# Reading a nanobody interface on an anti-anti-sigma factor

The target is an anti-anti-sigma factor from Mycolicibacterium, possibly a single domain of the protein.

Target sequence: MSTAWQSATVVRISAGGEVDAANSERLARYVFRYGANCRHLILDLSGVEFFAVDAFSTLRTIGHRCATAQVNWTLIPSRAVSRVLTLADPRGVLLSDALIAS

The site is mostly helical, with nonpolar side chains lying among several arginines and an aspartate. The binder is a 118-residue nanobody, numbered sequentially rather than by an antibody scheme.

Starting nanobody: QVQLVESGGGLVQAGGSLRLSCAASGSTSGIDYMGWYRQAPGKQRDFLAVISSDGRTLYADSVKGRFTISRDNAKNTAYLQMNSLKVEDTAVYYCAALEYSYPFKPYWGQGTQVTVSS

Predicted structure:
Amino acid sequence: MSTAWQSATVVRISAGGEVDAANSERLARYVFRYGANCRHLILDLSGVEFFAVDAFSTLRTIGHRCATAQVNWTLIPSRAVSRVLTLADPRGVLLSDALIAS
Amino acid sequence: QVQLVESGGGLVQAGGSLRLSCAASGSTSGIDYMGWYRQAPGKQRDFLAVISSDGRTLYADSVKGRFTISRDNAKNTAYLQMNSLKVEDTAVYYCAALEYSYPFKPYWGQGTQVTVSS
């Protein structure tokens, strides 16, 4: 996982490889620690090659925390993440505060 | 190709329970996910629950604790156990299945009606 501030208020957090229930809480903690004090979070999962369906709840957790903190966020999915989004959030309702980049 | 057939719908009193079944047939060896969705009149289709072939589950917050998805891989069948039913659960319930391989377009059943009376 990596962190790059794009401005004083915009942070990009990137992850790749495999994400499942065993490591998705670590992803969430990383986002909350290194994304603190941003006004816009870019969560770049474009490098994720496998995304387990039970890890989707972590994306809901991130979205909830962003909404509570009044932080805008953008999700950049991979094919693997998009596959789970198709099943679990086909209309974008669960991630309504996020901009989903194709 | 995969065909999905839902069963178990019907009329039930509020507070009651129903169990839906979704049987998959055809080329079923490639199915990864099976899931349940519903659509009430005048509303869009909502996600309820999904289960992977290895038993990992995800539920919509609105039904978590009341609905349980399960699956029998030997029968290529998914189930939705619905407890503590409310009038607002009245809808057509759809089964979906998604294969491991690209493209990631679900197969859909024809739906089964669930009606919850007060």

Structures and outcomes are all computed, with a prediction model's rating of the interface standing in for experiment.

Initially, the nanobody's three CDR loops cover target Val53, Phe56, Arg79, Arg83 and Leu87, while framework Asp46 and Asp61 pair with target Arg91 and Arg60. Substitutions always refer to the nanobody. Each variant is built on and compared with the current lead, the best design so far.

## Leu98→Ala

Leu98 in CDR3 rests against target Leu87. The variant is superior by the score and becomes the current lead. Alanine only grazes Leu87, and framework Gln44 loses its hydrogen bond to target Arg91. These losses do not explain the gain, though a smaller residue may relieve crowding.

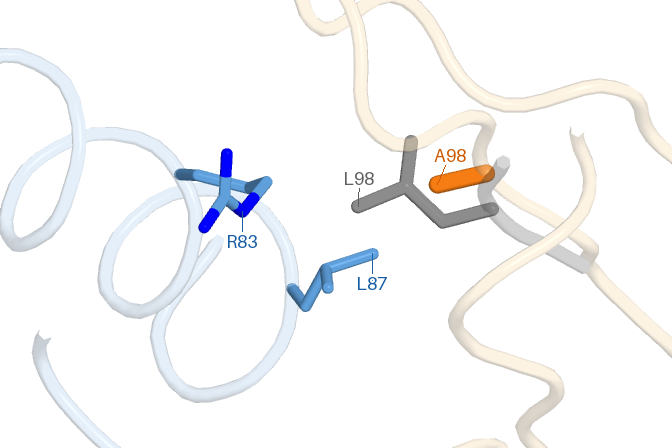
Leu98→Ala near target Arg83 and Leu87, with the old side chain gray, the new one orange and target residues blue. The close-ups each come from a single predicted structure, whose polar contacts are dashed; a bond that most other predictions lack is treated as absent in the text.

## Tyr33→Trp

Tyr33 in CDR1 contacts target Val53, Arg83 and Leu87. The substitution is predicted to be severely damaging, and the model cannot place the nanobody reliably. Tryptophan's double ring may be too large for this space.

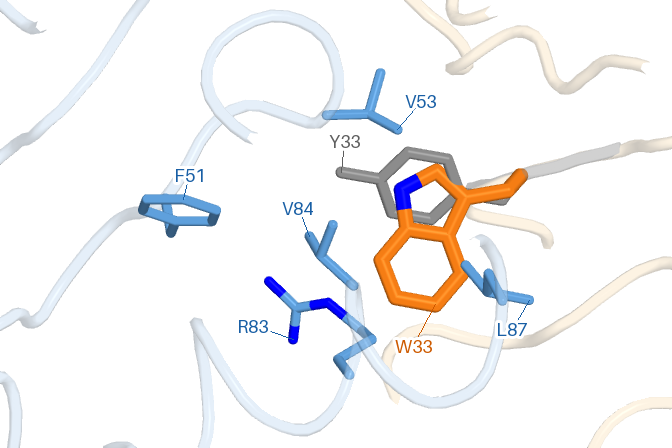
Tyr33→Trp overlaid on the earlier pose, near target Val53, Arg83 and Leu87.

## Arg56→Tyr

Arg56 in CDR2 lies against target Ala52 and forms a salt bridge with Asp54. This variant is far inferior by the score, with no dependable binding geometry. A neutral, rigid ring probably substitutes poorly for a flexible, positive side chain beside an aspartate.

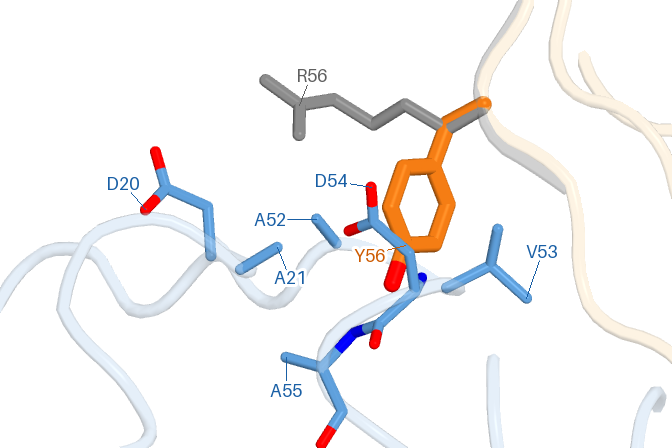
Arg56→Tyr overlaid on the earlier pose, near target Ala52 and Asp54.

## Leu58→Tyr + Tyr100→Gly + Tyr102→Lys

Leu58 in CDR2 touches target Val53 and Phe56, while CDR3's Tyr100 and Tyr102 meet target Arg83 and Arg79, respectively. The combination is predicted to be highly damaging and leaves the complex uncertain. Added bulk at 58, lost rings and a lysine near an arginine are all plausible causes, but they cannot be separated.

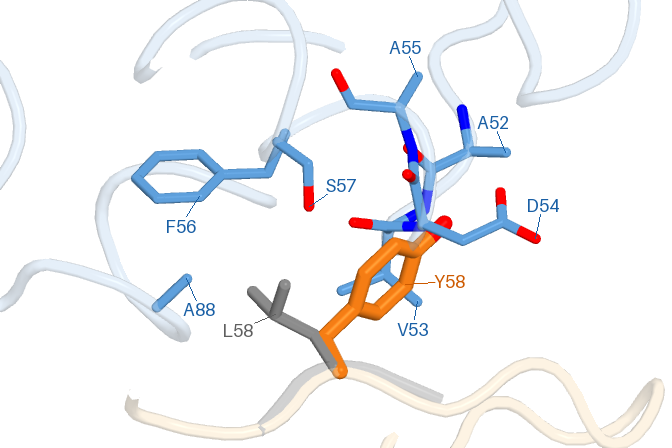
Leu58→Tyr overlaid on the earlier pose, near target Val53 and Phe56.

## Tyr33→Arg

Tyr33 still sits among target Val53, Arg83 and Leu87. By the score, arginine is greatly inferior, and no trustworthy pose emerges. It would bring positive charge next to both nonpolar side chains and Arg83, a likely mismatch.

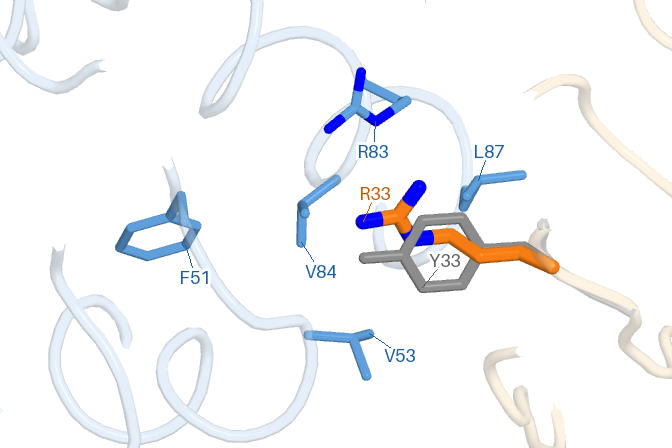
Tyr33→Arg overlaid on the earlier pose, near target Val53, Arg83 and Leu87.

## Tyr33→Arg + Val50→Ile + Arg56→Leu

Alongside Tyr33, this changes CDR2's Val50, which brushes target Val53, and Arg56, the partner of target Asp54. The set is predicted to be severely damaging, again without a reliable placement. Arginine at 33 is enough to do that alone, so little can be learned about the other two substitutions.

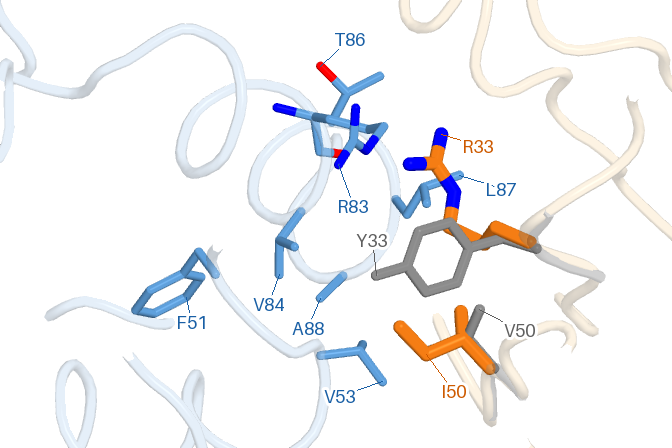
Tyr33→Arg and Val50→Ile overlaid on the earlier pose, near target Val53, Arg83 and Leu87.

## Tyr33→Leu

Here an aliphatic side chain replaces the ring touching target Val53, Arg83 and Leu87. The change is predicted to be advantageous and is carried forward.

Leu33 keeps the Arg83 and Leu87 contacts. Nanobody Val50 and Pro106 now pack against Leu87, and Gln44 regains its bond to target Arg91, although Tyr102 leaves target Arg79. A compact nonpolar residue seems to let its neighbors close around Leu87.

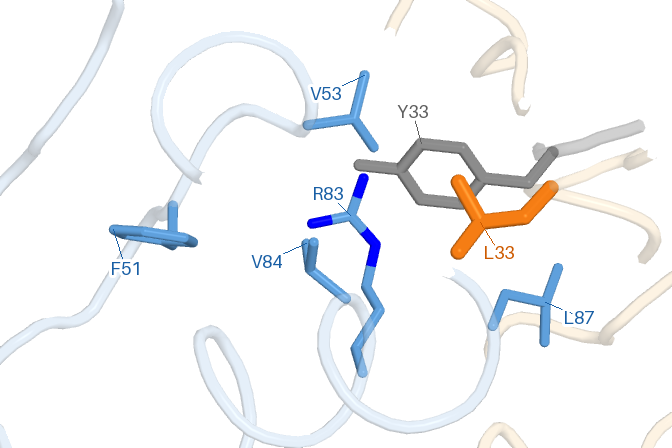
Tyr33→Leu near target Val53, Arg83 and Leu87.

## Asp32→Ser + Tyr59→Arg

Asp32 in CDR1 forms a salt bridge with target Arg83, and Tyr59 in CDR2 skims target Arg60. The pair is inferior by the score. Ser32 hydrogen-bonds to Arg83, while Arg59 finds no stable partner. Despite new contacts with target Val84 and Ser82, losing the charge pair or adding a positive charge near Arg60 may be costly.

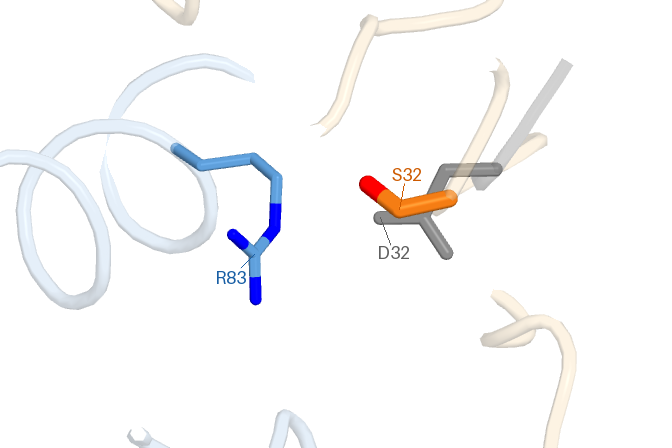
Asp32→Ser beside target Arg83.

## Ser52→Val

Ser52 in CDR2 lies against target Val53. Valine is predicted to be very damaging, and the nanobody's position becomes uncertain. A nonpolar neighbor does not guarantee a nonpolar preference: the branched side chain may crowd the site, or the loop may need a polar group.

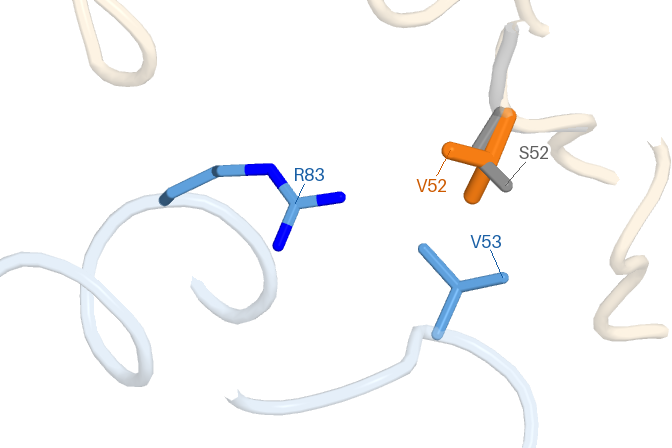
Ser52→Val overlaid on the earlier pose, near target Val53 and Arg83.

## Asp32→Asn + Leu33→Ile + Ser101→Arg

Asp32 pairs with target Arg83, Leu33 contacts Arg83 and Leu87, and CDR3's Ser101 grazes target Arg79. The score rates this variant inferior.

Asn32 offers only a hydrogen bond, Ile33 trades Arg83 for Val53, and Arg101 makes no lasting contact. Nanobody Val50 also loses Leu87, though Tyr102 returns to Arg79. The missing salt bridge is again a suspect, but is not isolated.

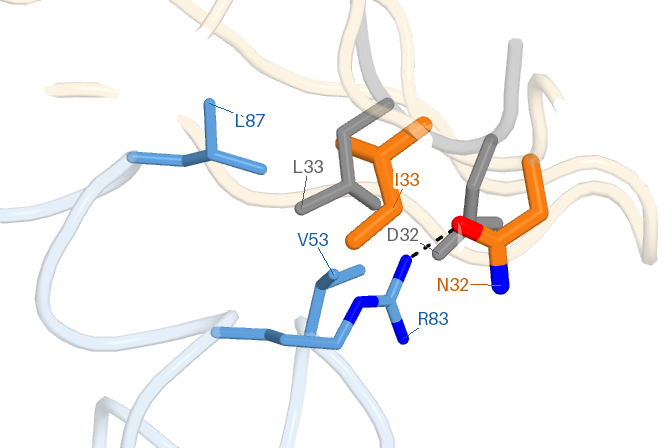
Leu33→Ile and Asp32→Asn near target Val53, Arg83 and Leu87.

## Ser101→Tyr + Phe104→Asn

In CDR3, Ser101 lightly touches target Arg79, and Phe104 now rests on target Ser82. Together the substitutions are predicted to be advantageous, and both enter the current lead.

Tyr101 lies against Arg79, while Asn104 just reaches target Thr86. Nanobody Leu33 adds target Val53 and Val84, Arg56 adds target Phe50, and Pro106 loses Leu87. Aromatic rings often sit well against arginine, which may help here, but the credit belongs to the pair.

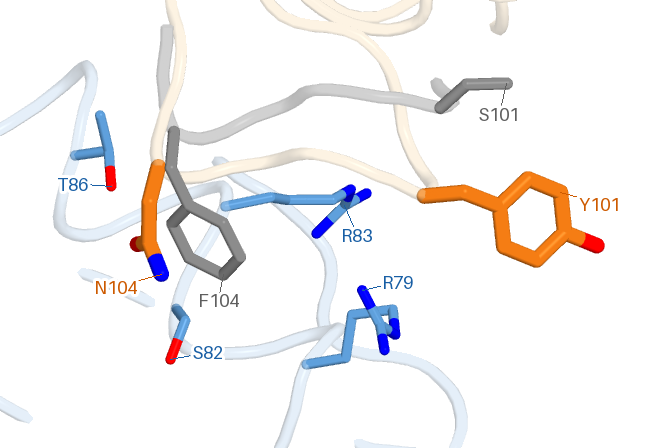
Phe104→Asn and Ser101→Tyr near target Arg79, Ser82 and Thr86.

## Ser52→Asp + Ala98→Gly + Lys105→Ser

At this stage Ser52 only brushes target Val53, Ala98 contacts target Leu87, and CDR3's Lys105 has no consistent partner. The variant is superior by the score, so all three are kept.

Asp52 and Gly98 make only faint contacts, and Ser105 makes no steady one, which leaves the gain unexplained. A more negative nanobody may suit this arginine-rich surface.

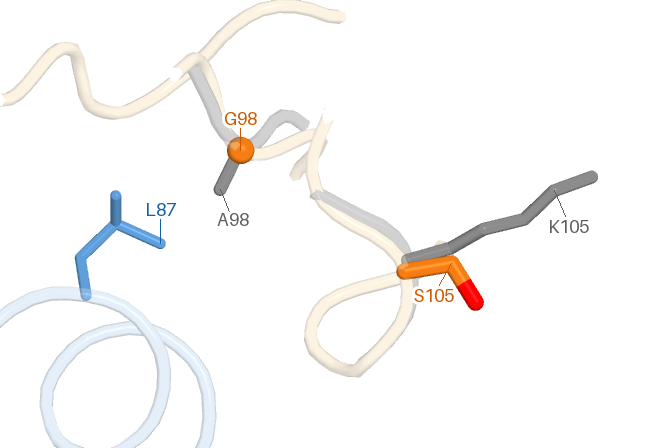
Ala98→Gly and Lys105→Ser, with target Leu87.

## Asp32→Pro + Arg56→Tyr

Asp32 still pairs with target Arg83. Arg56 now spans target Phe50, Ala52 and Asp54 without a salt bridge. The changes are predicted to be severely damaging and yield no credible pose. Proline removes a charge and constrains the backbone, but tyrosine at 56 was already harmful alone and could account for the result.

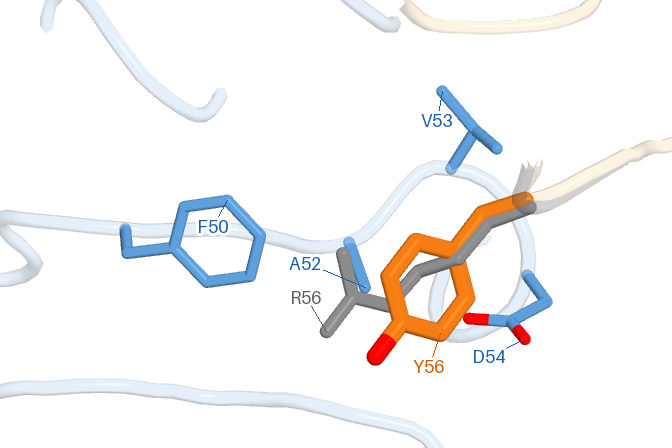
Arg56→Tyr overlaid on the earlier pose, near target Phe50, Ala52 and Asp54.

## Val50→Pro

Val50 bridges target Val53 and Leu87. Proline is far inferior by the score. It retains Val53 but loses Leu87, and nanobody Leu33 slips off Val53. Lacking a backbone NH, proline may distort the strand that supports this nonpolar cluster.

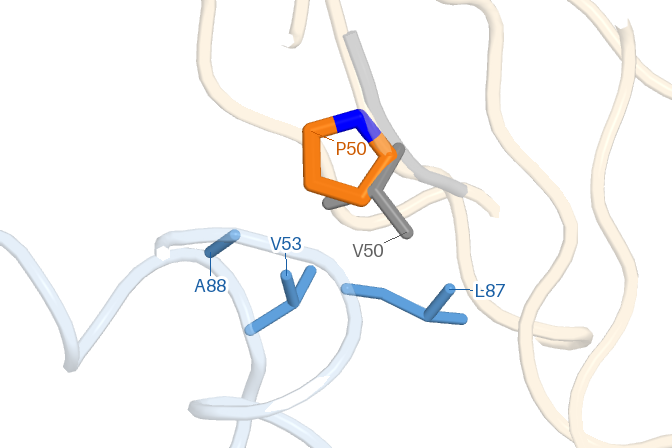
Val50→Pro near target Val53, Leu87 and Ala88.

## Val50→Leu

The same valine between target Val53 and Leu87 is lengthened. Leucine is predicted to be tolerated, scoring about the same, and the current lead keeps valine. Leu50 preserves both contacts and adds target Ala88, while nanobody Pro106 regains Leu87. There seems to be room here, but extra contacts need not improve a design.

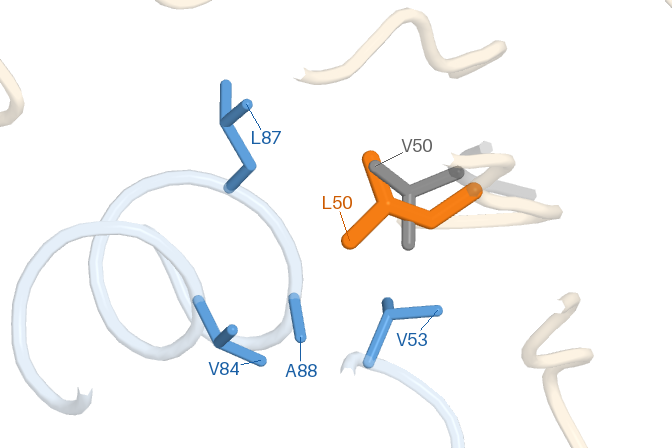
Val50→Leu near target Val53, Leu87 and Ala88.

## Arg56→Asn + Pro103→Arg

Arg56 covers target Phe50, Ala52 and Asp54. Pro103 in CDR3 nestles against target Arg79, Ser82 and Arg83, and its backbone hydrogen-bonds to Thr86. This pair is predicted to be damaging.

The shorter Asn56 loses Phe50, and Arg103 has no stable contact. Nanobody Asp52 gains a bond to the backbone of target Val53, but Tyr101, Tyr37 and Arg45 lose contacts with target Arg79, Pro90 and Arg91, respectively. Proline may hold CDR3 in shape, though either substitution could contribute.

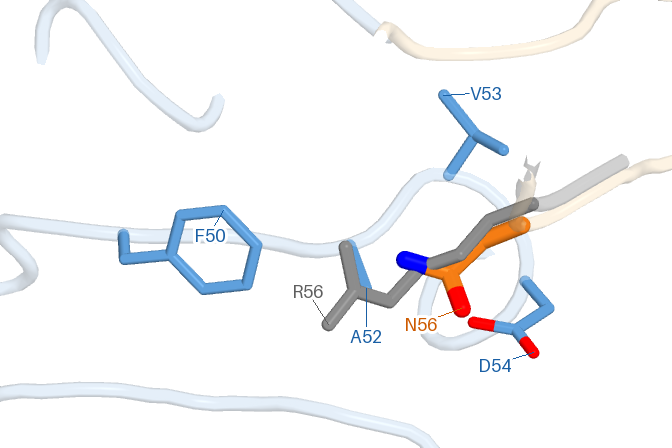
Arg56→Asn near target Phe50, Ala52 and Asp54.

## Asp52→Leu + Leu58→Tyr

Asp52 skims target Val53, and Leu58 rests against target Phe56. The variant is greatly inferior by the score, and its pose is unresolved. Both changes echo earlier setbacks, a nonpolar residue at 52 and tyrosine at 58, so neither can be singled out.

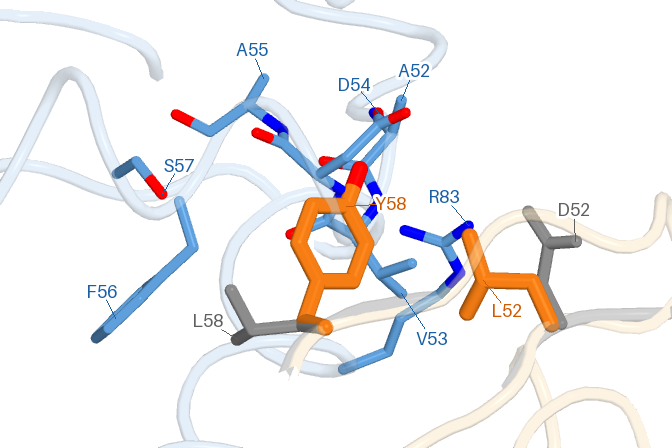
Leu58→Tyr and Asp52→Leu overlaid on the earlier pose, near target Val53 and Phe56.

## The resulting design

The best design carries Tyr33→Leu + Ser52→Asp + Leu98→Gly + Ser101→Tyr + Phe104→Asn + Lys105→Ser. It is far superior to the start by the score, and its interface is predicted with confidence.

Final nanobody: QVQLVESGGGLVQAGGSLRLSCAASGSTSGIDLMGWYRQAPGKQRDFLAVIDSDGRTLYADSVKGRFTISRDNAKNTAYLQMNSLKVEDTAVYYCAAGEYYYPNSPYWGQGTQVTVSS

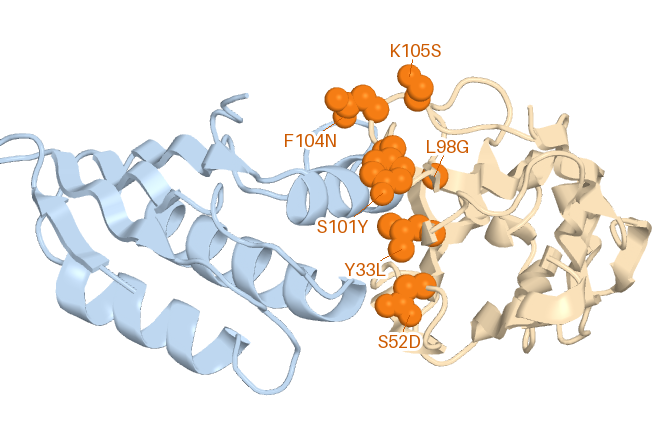
The final complex, with the target pale blue, the nanobody pale orange and side chains that differ from the start as orange spheres.

## What this target wants from a binder

The predictions favor moderately sized nonpolar side chains around target Val53 and Leu87: leucine at nanobody position 33 and valine or leucine at 50, with a small residue at 98. Nearby, nanobody Leu58 covers target Phe56, and Arg56 reaches across target Phe50, Ala52 and Asp54.

Around the target's arginines, the favored design uses acids and rings. Nanobody Asp32, Asp46 and Asp61 pair with target Arg83, Arg91 and Arg60, respectively. Its Tyr100, Tyr101 and Pro103 cover the helix bearing Arg79, and Asn104 hydrogen-bonds to target Thr86. Framework Tyr37 and Phe47 help enclose target Leu87, although the framework contacts are never varied.

The predictions argue against tryptophan or arginine at 33, proline at 50, valine at 52 and tyrosine at 56. With less certainty, since the evidence comes from combinations, they also disfavor removing the charge at 32, placing tyrosine at 58 and adding positive residues near the target's arginines.